# Nanobody variants against SWR1-complex protein 7

This site on SWR1-complex protein 7, from Saccharomycetaceae, poses a problem of mixed chemistry. Its helices and adjoining loops present valine, leucine and tyrosine side chains among several glutamates and arginines. A binder has to cover the nonpolar surface while leaving the nearby charges either solvated or paired.

The target sequence is: MEYKYNVTLLLLQVVLHRQQELAHQDKTLSQISLLREPVVDTAVLERFSAHRVVRLYAPELCGLRLEELQAVVREVFARGLAGSAEDTPVTLITLANHYYRLRVQELELQELPKLKELMESAAGLRT

The starting nanobody is: AVQLQASGGGFVQPGGSLRLSCAASGFTRLISAMGWFRQAPGKEREFVSAIRRSSGSTYYADSVKGRFTISRDNSKNTVYLQMNSLRAEDTATYYCAAKALFLGPSLRTPRFGYWGQGTQVTVSS

Structure prediction before any mutation:
Amino acid sequence: MEYKYNVTLLLLQVVLHRQQELAHQDKTLSQISLLREPVVDTAVLERFSAHRVVRLYAPELCGLRLEELQAVVREVFARGLAGSAEDTPVTLITLANHYYRLRVQELELQELPKLKELMESAAGLRT
Amino acid sequence: AVQLQASGGGFVQPGGSLRLSCAASGFTRLISAMGWFRQAPGKEREFVSAIRRSSGSTYYADSVKGRFTISRDNSKNTVYLQMNSLRAEDTATYYCAAKALFLGPSLRTPRFGYWGQGTQVTVSS
């Protein structure tokens, strides 16, 4: 089972939302620091593991331990914005934008040939 | 969080065969794919072969297709590269690599974050 970019994007969104909650709850926490080095705690793990996207696309991840999820987030940050042409800082926001663009490309590459073949078959345009 | 141990390199004559092994340890559940890259002196590291953990799908560089076979032992977190019909241009340091979950489906080099020590393969008469 291959994970689509939507699972990665979900993880980043869950982590980002958690940082916003933490910064709201504790005004001594730096929002900039949280975007660059996010806290991945049990709340992140619980929300991610229970999410419908995980259950549909990556059900084996429902049993991850916290330290495993923390290691995965560190690796996502370490791989960074690979394939980007710019020196863009690696933050939760730039990573989320990066994986969003990859998800759009993924859908275009996977769905466009299928749609074209379906339209050609339905219209009798195959030669 | 993941450690890779490669073995099986050596000297072999053209037309010969070698089998490389790579064992993963640590947080091995985080691995989505494992593969092999190679680097000859003065050249960039290039993709050789990969296998996806969940599907078992295999991928090969054009230069090795039909001669090399990647396989996996599900119970040992180990991948193998069977290299047949070896040529002088296959001479390189071979690196085992692993890709973490959540990096998407791409098998391009920058997505592989875990690397083993190289093992030398030398094909010479």

Every structure and every effect on binding described here is a computational prediction, not an experimental measurement. Residues are numbered sequentially along each chain, not by an antibody scheme. Each variant is made from the best design so far, the incumbent, and compared with it.

## 1. p.Phe27Tyr/p.Pro105Leu

In the binder's CDR1, Phe27 lies against target Glu67, Glu68 and Ala71, while Pro105 in CDR3 rests on target Tyr5. The pair of substitutions is strongly disfavored by the calculation, and the starting design remains the incumbent.

The variant cannot be placed reliably on the target, so there are no new contacts to read. The added hydroxyl or the loss of proline's backbone constraint could be responsible, but the two effects cannot be separated.

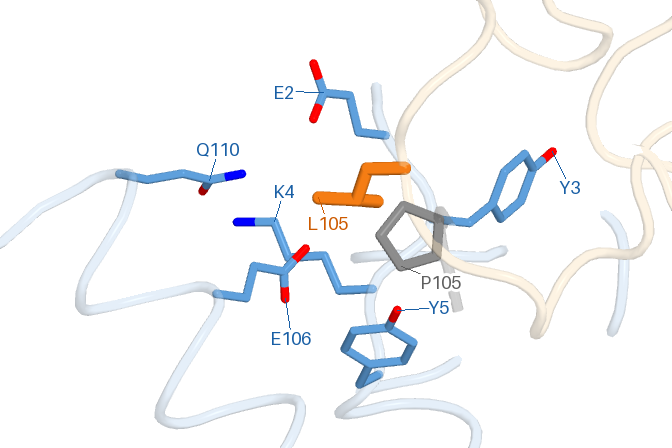
The p.Pro105Leu substitution near target Tyr3, Lys4 and Tyr5, with the old side chain in gray, the new one in orange and target residues in blue. Dashes in these pictures mark polar contacts in a single prediction; the text goes by what most predictions agree on, which may be fewer bonds.

## 2. p.Ser54Asn/p.Pro110Gly

Ser54 in CDR2 touches target Met1 and hydrogen-bonds to its backbone, and Pro110 in CDR3 only grazes target Arg79 and Ala82. Predicted affinity rises, and both substitutions are carried forward.

Asn54 makes the same contacts as the serine. Gly110 now forms a backbone hydrogen bond to target Arg79, and the binder's Arg111 settles against that arginine and hydrogen-bonds to its backbone. Glycine may free the loop to approach more closely, although neither substitution is tested alone.

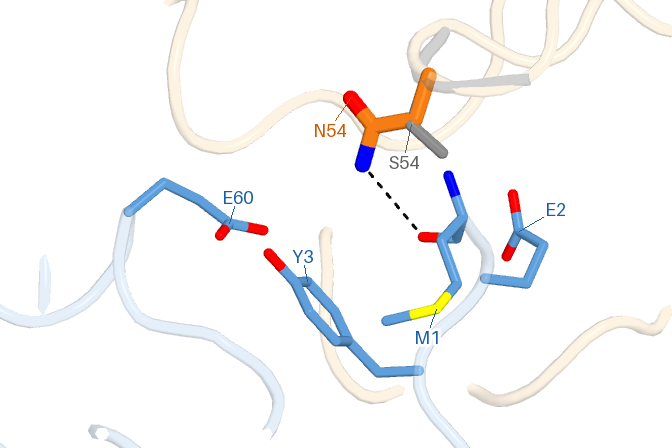
The p.Ser54Asn substitution with target Met1, Glu2, Tyr3 and Glu60.

## 3. p.Leu103Phe

Leu103 in CDR3 sits against target Val76 and Arg79. With phenylalanine there, the nanobody is expected to be a much weaker binder, and leucine stays.

No dependable model of the complex emerges. Both side chains are hydrophobic, so the likely difficulty is shape: a broad, rigid ring may not fit against this part of the helix.

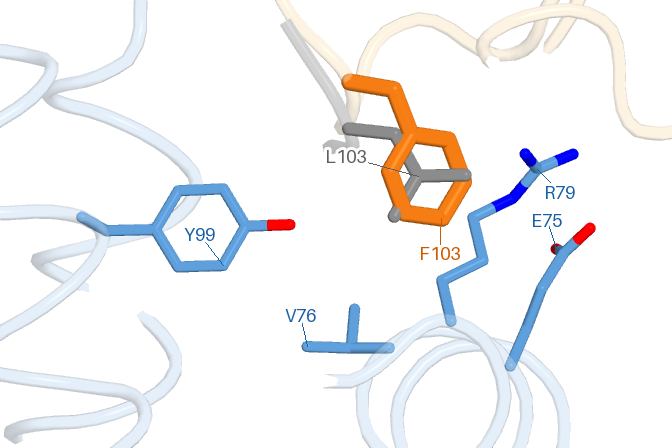
The p.Leu103Phe substitution beside target Glu75, Val76, Arg79 and Tyr99.

## 4. p.Phe102His

Phe102 in CDR3 reaches among target Val7, Thr8, Leu11, Phe48, Leu61 and Val72, and its backbone hydrogen-bonds to Thr8. Predicted binding is greatly reduced, so the incumbent stands.

The binding mode becomes uncertain. Histidine keeps a flat ring, but its nitrogens would probably give up water without finding good partners in this largely nonpolar pocket.

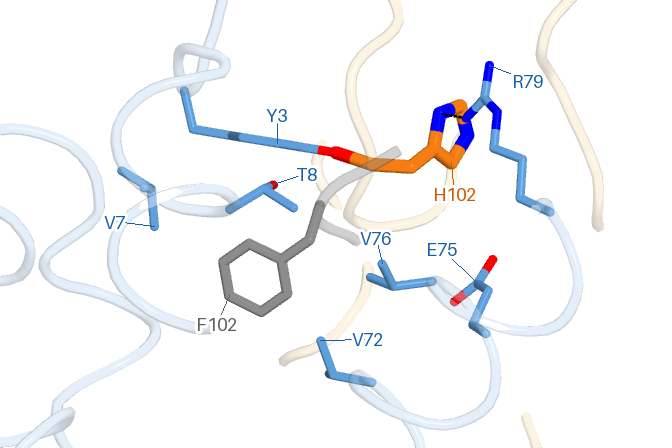
The p.Phe102His substitution with target residues including Val7, Thr8 and Val72.

## 5. p.Phe102Leu

The binder's Phe102, in the pocket that includes target Val7, Leu61 and Val72, now becomes aliphatic. The calculation favors this variant, which becomes the incumbent.

Leu102 keeps the contacts with target Val7, Thr8, Leu61 and Val72, along with the backbone hydrogen bond. It no longer reaches Leu11 or Phe48 but picks up Tyr3. Further along the loop, binder Phe112 gains a backbone hydrogen bond to target Arg79. The smaller side chain may let CDR3 as a whole seat more comfortably.

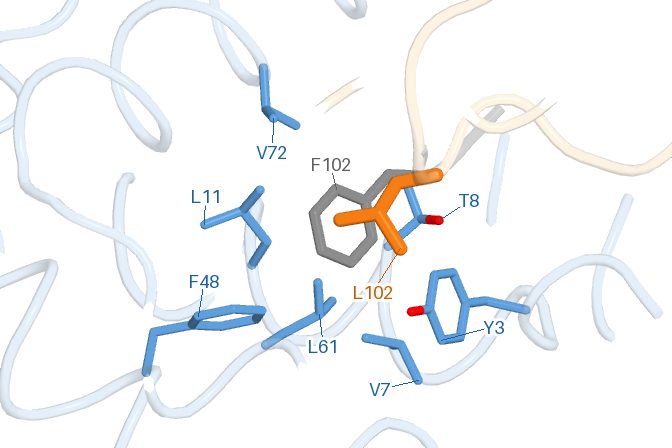
The p.Phe102Leu substitution among target Tyr3, Val7, Thr8, Leu11, Phe48, Leu61 and Val72.

## 6. p.Ser32Ala/p.Gly113Ala

Ser32 in CDR1 hydrogen-bonds to target Glu2, and Gly113 in CDR3 brushes target Glu75 and Arg79. Predicted affinity falls steeply, and neither alanine is kept.

The modelled complex is too uncertain to interpret. One substitution removes a hydrogen-bonding hydroxyl and the other adds a methyl group close to the target helix. This variant alone cannot apportion the loss.

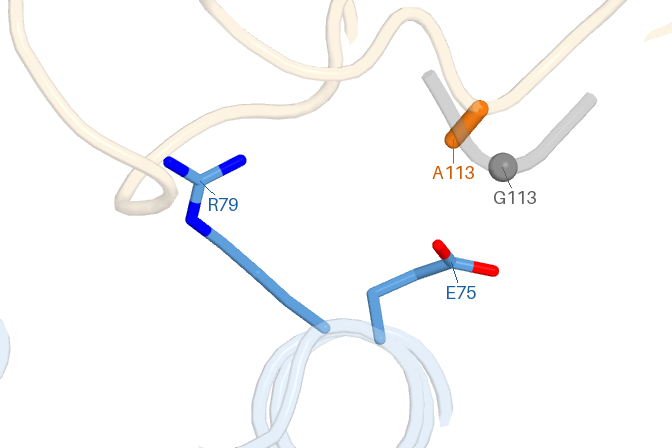
The p.Gly113Ala substitution next to target Glu75 and Arg79.

## 7. p.Leu103Gln

Binder Leu103, which covers target Val76 and Arg79, is exchanged for a polar residue of similar size. Predicted affinity decreases sharply, leaving the incumbent in place.

The calculation settles on no trustworthy orientation. An amide is presumably a poor replacement for a hydrocarbon against valine and the aliphatic stem of arginine.

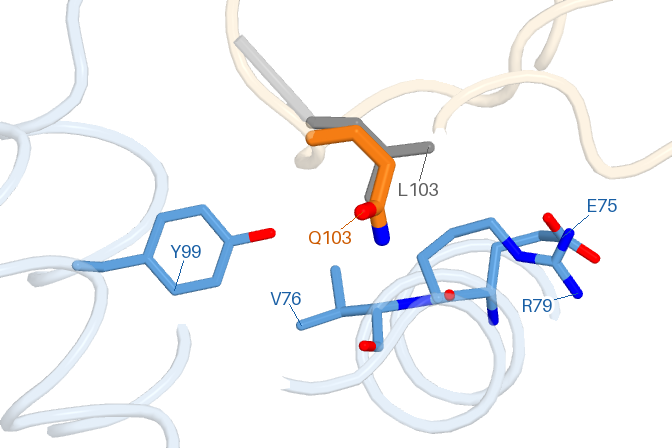
The p.Leu103Gln variant laid onto the earlier design's pose, with target Glu75, Val76, Arg79 and Tyr99.

## 8. p.Leu101Ile

Leu101 in CDR3 leans on target Tyr3, and the substitution moves its branch point one carbon toward the backbone. Predicted binding is improved, and Ile101 joins the incumbent.

Isoleucine retains target Tyr3 and adds Leu61 and Val72, which the neighboring binder residue Leu102 also touches. Since the two isomers have essentially the same volume, the gain probably comes from a closer match in shape.

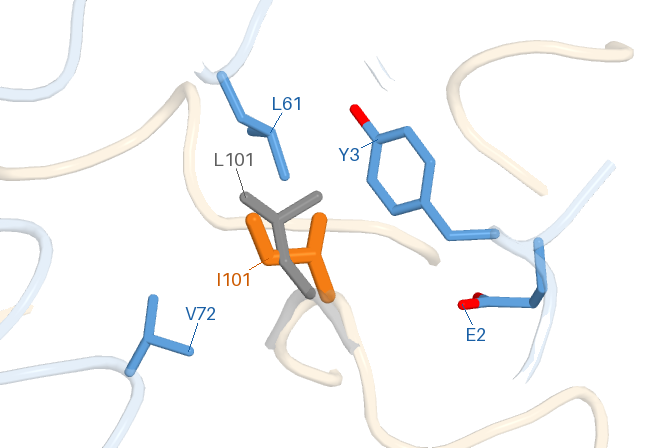
The p.Leu101Ile substitution with target Glu2, Tyr3, Leu61 and Val72.

## 9. p.Gly104Lys

Gly104 in CDR3 makes only glancing contact with target Glu2 and Tyr5. The lysine variant is heavily disfavored by the calculation and is set aside.

Lysine could in principle pair with that glutamate, but there is no reliable structure to inspect. The loop may need a conformation peculiar to glycine, or may lack room for a long side chain.

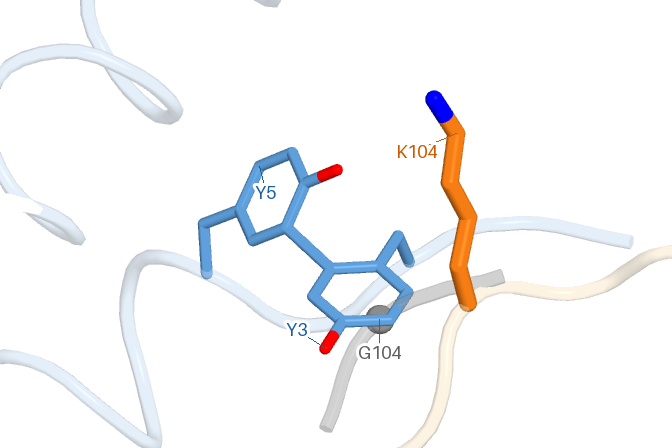
The p.Gly104Lys substitution near target Tyr3 and Tyr5.

## 10. p.Leu103Ile/p.Pro105Ser

In CDR3, Leu103 contacts target Val76 and Arg79, and Pro105 lies on target Tyr5. This variant is expected to be a far weaker binder, and the incumbent is retained.

Ile103 still meets both of leucine's partners, whereas Ser105 scarcely reaches the tyrosine. Losing proline's ring packing and stiffness is a plausible cause, but a cost from β-branching at position 103 cannot be excluded.

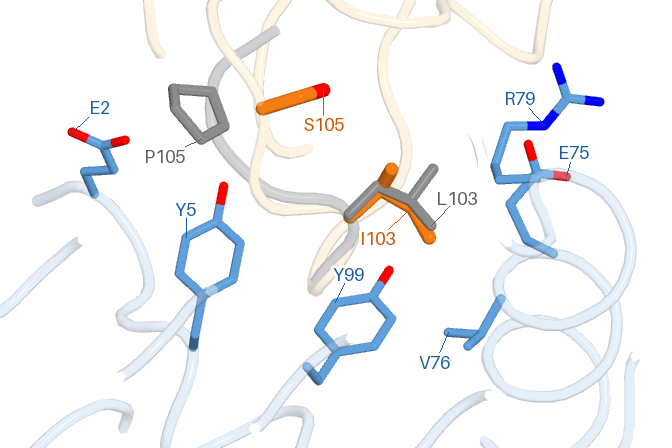
The p.Leu103Ile/p.Pro105Ser substitutions with target residues including Tyr5, Val76 and Arg79.

## 11. p.Gly113Ala

Binder Gly113, lightly touching target Glu75 and Arg79, is now substituted on its own. Predicted affinity falls by a large margin, so glycine remains.

Ala113 just grazes target Glu75. The hydrogen bonds from binder Arg111 to the backbone of target Arg79, and from the backbone of binder Phe112 to that residue, both disappear, and the two arginines' positive charges now lie close together. A single methyl group seems enough to disturb this stretch of loop, and it may also have contributed in variant 6.

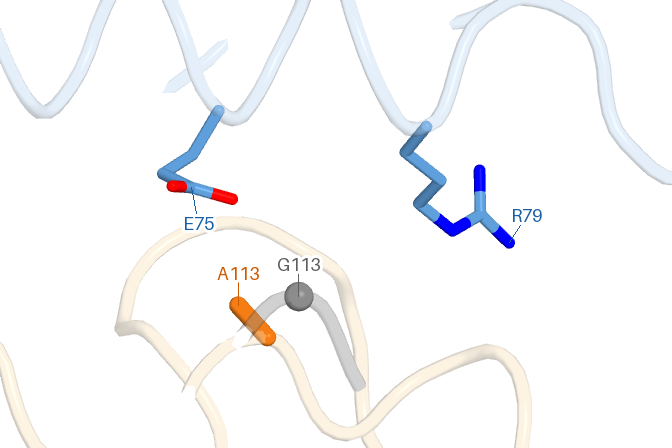
The p.Gly113Ala substitution with target Glu75 and Arg79.

## 12. p.Arg108Ser

Arg108 belongs to CDR3 but has no persistent contact with the target. Predicted binding is essentially unchanged, and the incumbent keeps its arginine.

Serine finds no steady partner either. The side chain probably faces solvent, where its length and charge matter little.

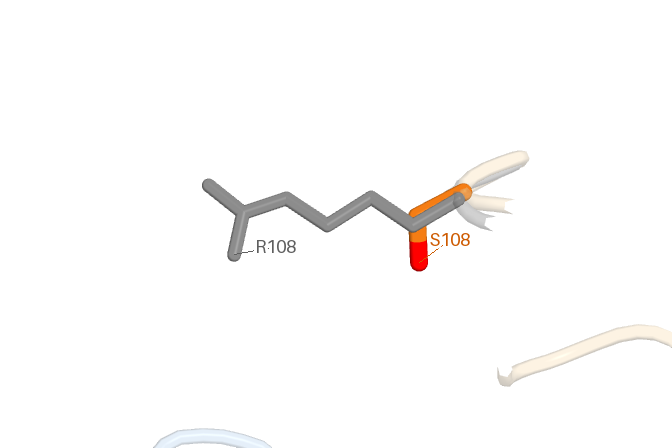
The p.Arg108Ser substitution, with no target residue close enough to be drawn.

## 13. p.Leu102Phe

Binder Leu102 contacts target Tyr3, Val7, Thr8, Leu61 and Val72, and this substitution restores the starting ring, now alongside binder Ile101. Predicted affinity decreases, and leucine is retained.

Phenylalanine keeps all those contacts and the backbone hydrogen bond to target Thr8, and again reaches Leu11 and Phe48. The contacts therefore do not explain the loss, though crowding might. The result agrees with variant 5: touching more residues need not mean fitting better.

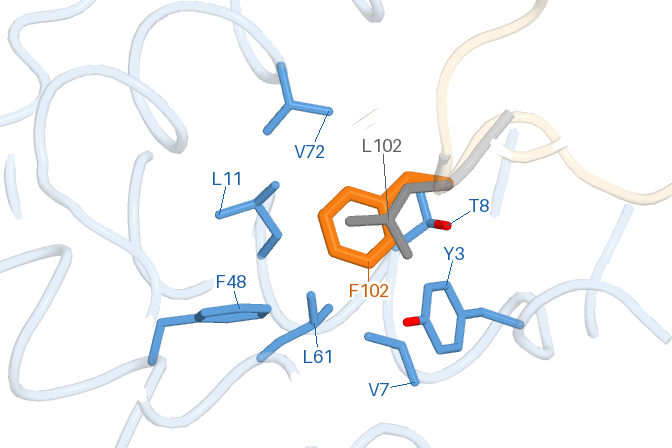
The p.Leu102Phe substitution among target residues including Tyr3, Leu11, Phe48 and Val72.

## 14. p.Ser55Gly

Ser55 in CDR2 has a marginal contact with target Met1. The variant is neither favored nor disfavored to any clear degree by the calculation, so serine stays.

Gly55 has no lasting contact with the target, which suggests that the original one contributes little.

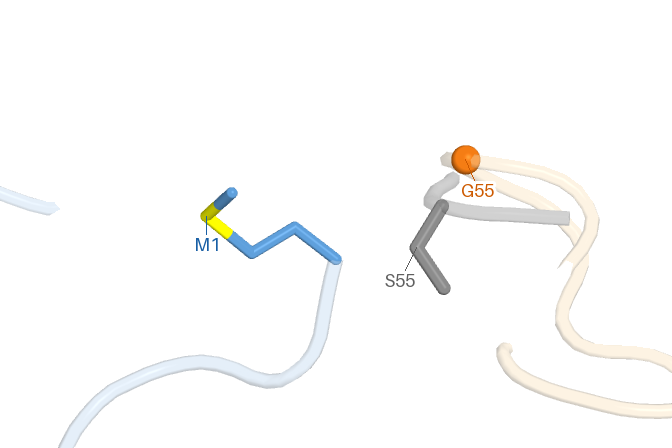
The p.Ser55Gly substitution beside target Met1.

## 15. p.Ala100Glu/p.Tyr114Leu

Ala100 and Tyr114, near opposite ends of CDR3, both rest against target Glu75. Predicted binding is severely reduced, and neither substitution is adopted.

No well-defined complex is obtained. A carboxylate at position 100 would probably repel the target glutamate, but the loss of the tyrosine ring could matter too.

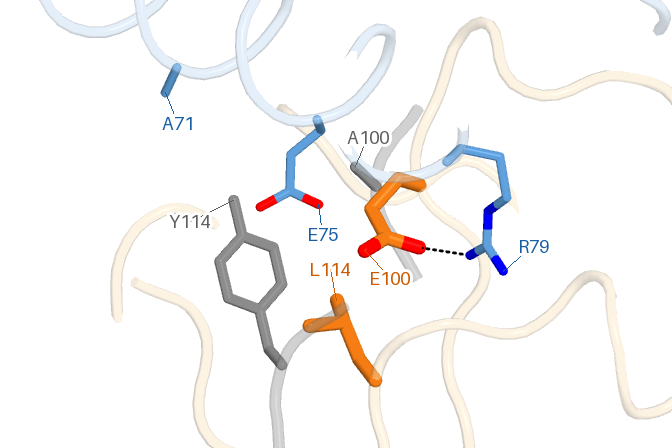
The p.Ala100Glu/p.Tyr114Leu substitutions near target Ala71, Glu75 and Arg79.

## The final design and what the target asks of a binder

The best design of the series is variant 8, which carries p.Ser54Asn/p.Leu101Ile/p.Phe102Leu/p.Pro110Gly. It is expected to be a much stronger binder than the start, and its interface is modelled with confidence.

Its sequence is: AVQLQASGGGFVQPGGSLRLSCAASGFTRLISAMGWFRQAPGKEREFVSAIRRNSGSTYYADSVKGRFTISRDNSKNTVYLQMNSLRAEDTATYYCAAKAILLGPSLRTGRFGYWGQGTQVTVSS

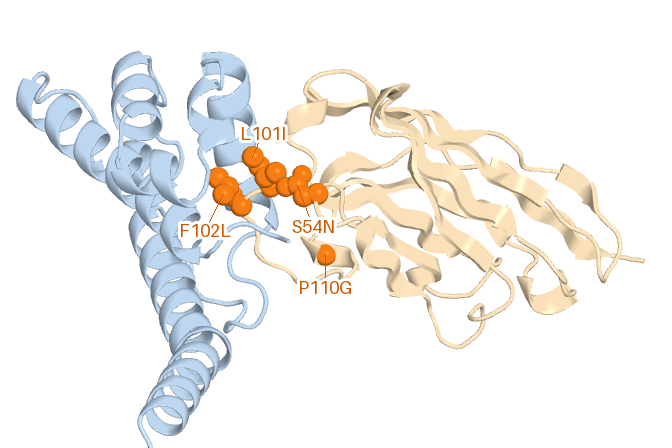
The whole final complex, with the target in pale blue, the binder in pale orange and the side chains that differ from the start as orange spheres.

The predictions favor an aliphatic core in CDR3, with Ile101 and Leu102 sharing target Tyr3, Leu61 and Val72, and Leu103 covering target Val76 and Arg79. Shape seems to matter along with hydrophobicity: isoleucine is preferred to leucine at 101, leucine to phenylalanine or histidine at 102, and leucine to phenylalanine or glutamine at 103.

Around that core, the favored loop has glycine at 104, 110 and 113, with residues 110 to 112 hydrogen-bonded to target Arg79, and it keeps Pro105 on target Tyr5. The evidence for Gly110 and Pro105 comes only from paired substitutions. At the rim of the model, binder Ser32, Arg52 and Lys99 engage target Glu2, binder Phe27, Arg29 and Leu30 gather around target Glu68, and binder Ala100 and Tyr114 lie against target Glu75.

The calculations argue against rings or polar groups at binder positions 102 and 103, added bulk at 104 or 113 and, less certainly, a negative charge facing target Glu75. Binder positions 55 and 108 tolerate the substitutions tried and look like the safest places to vary.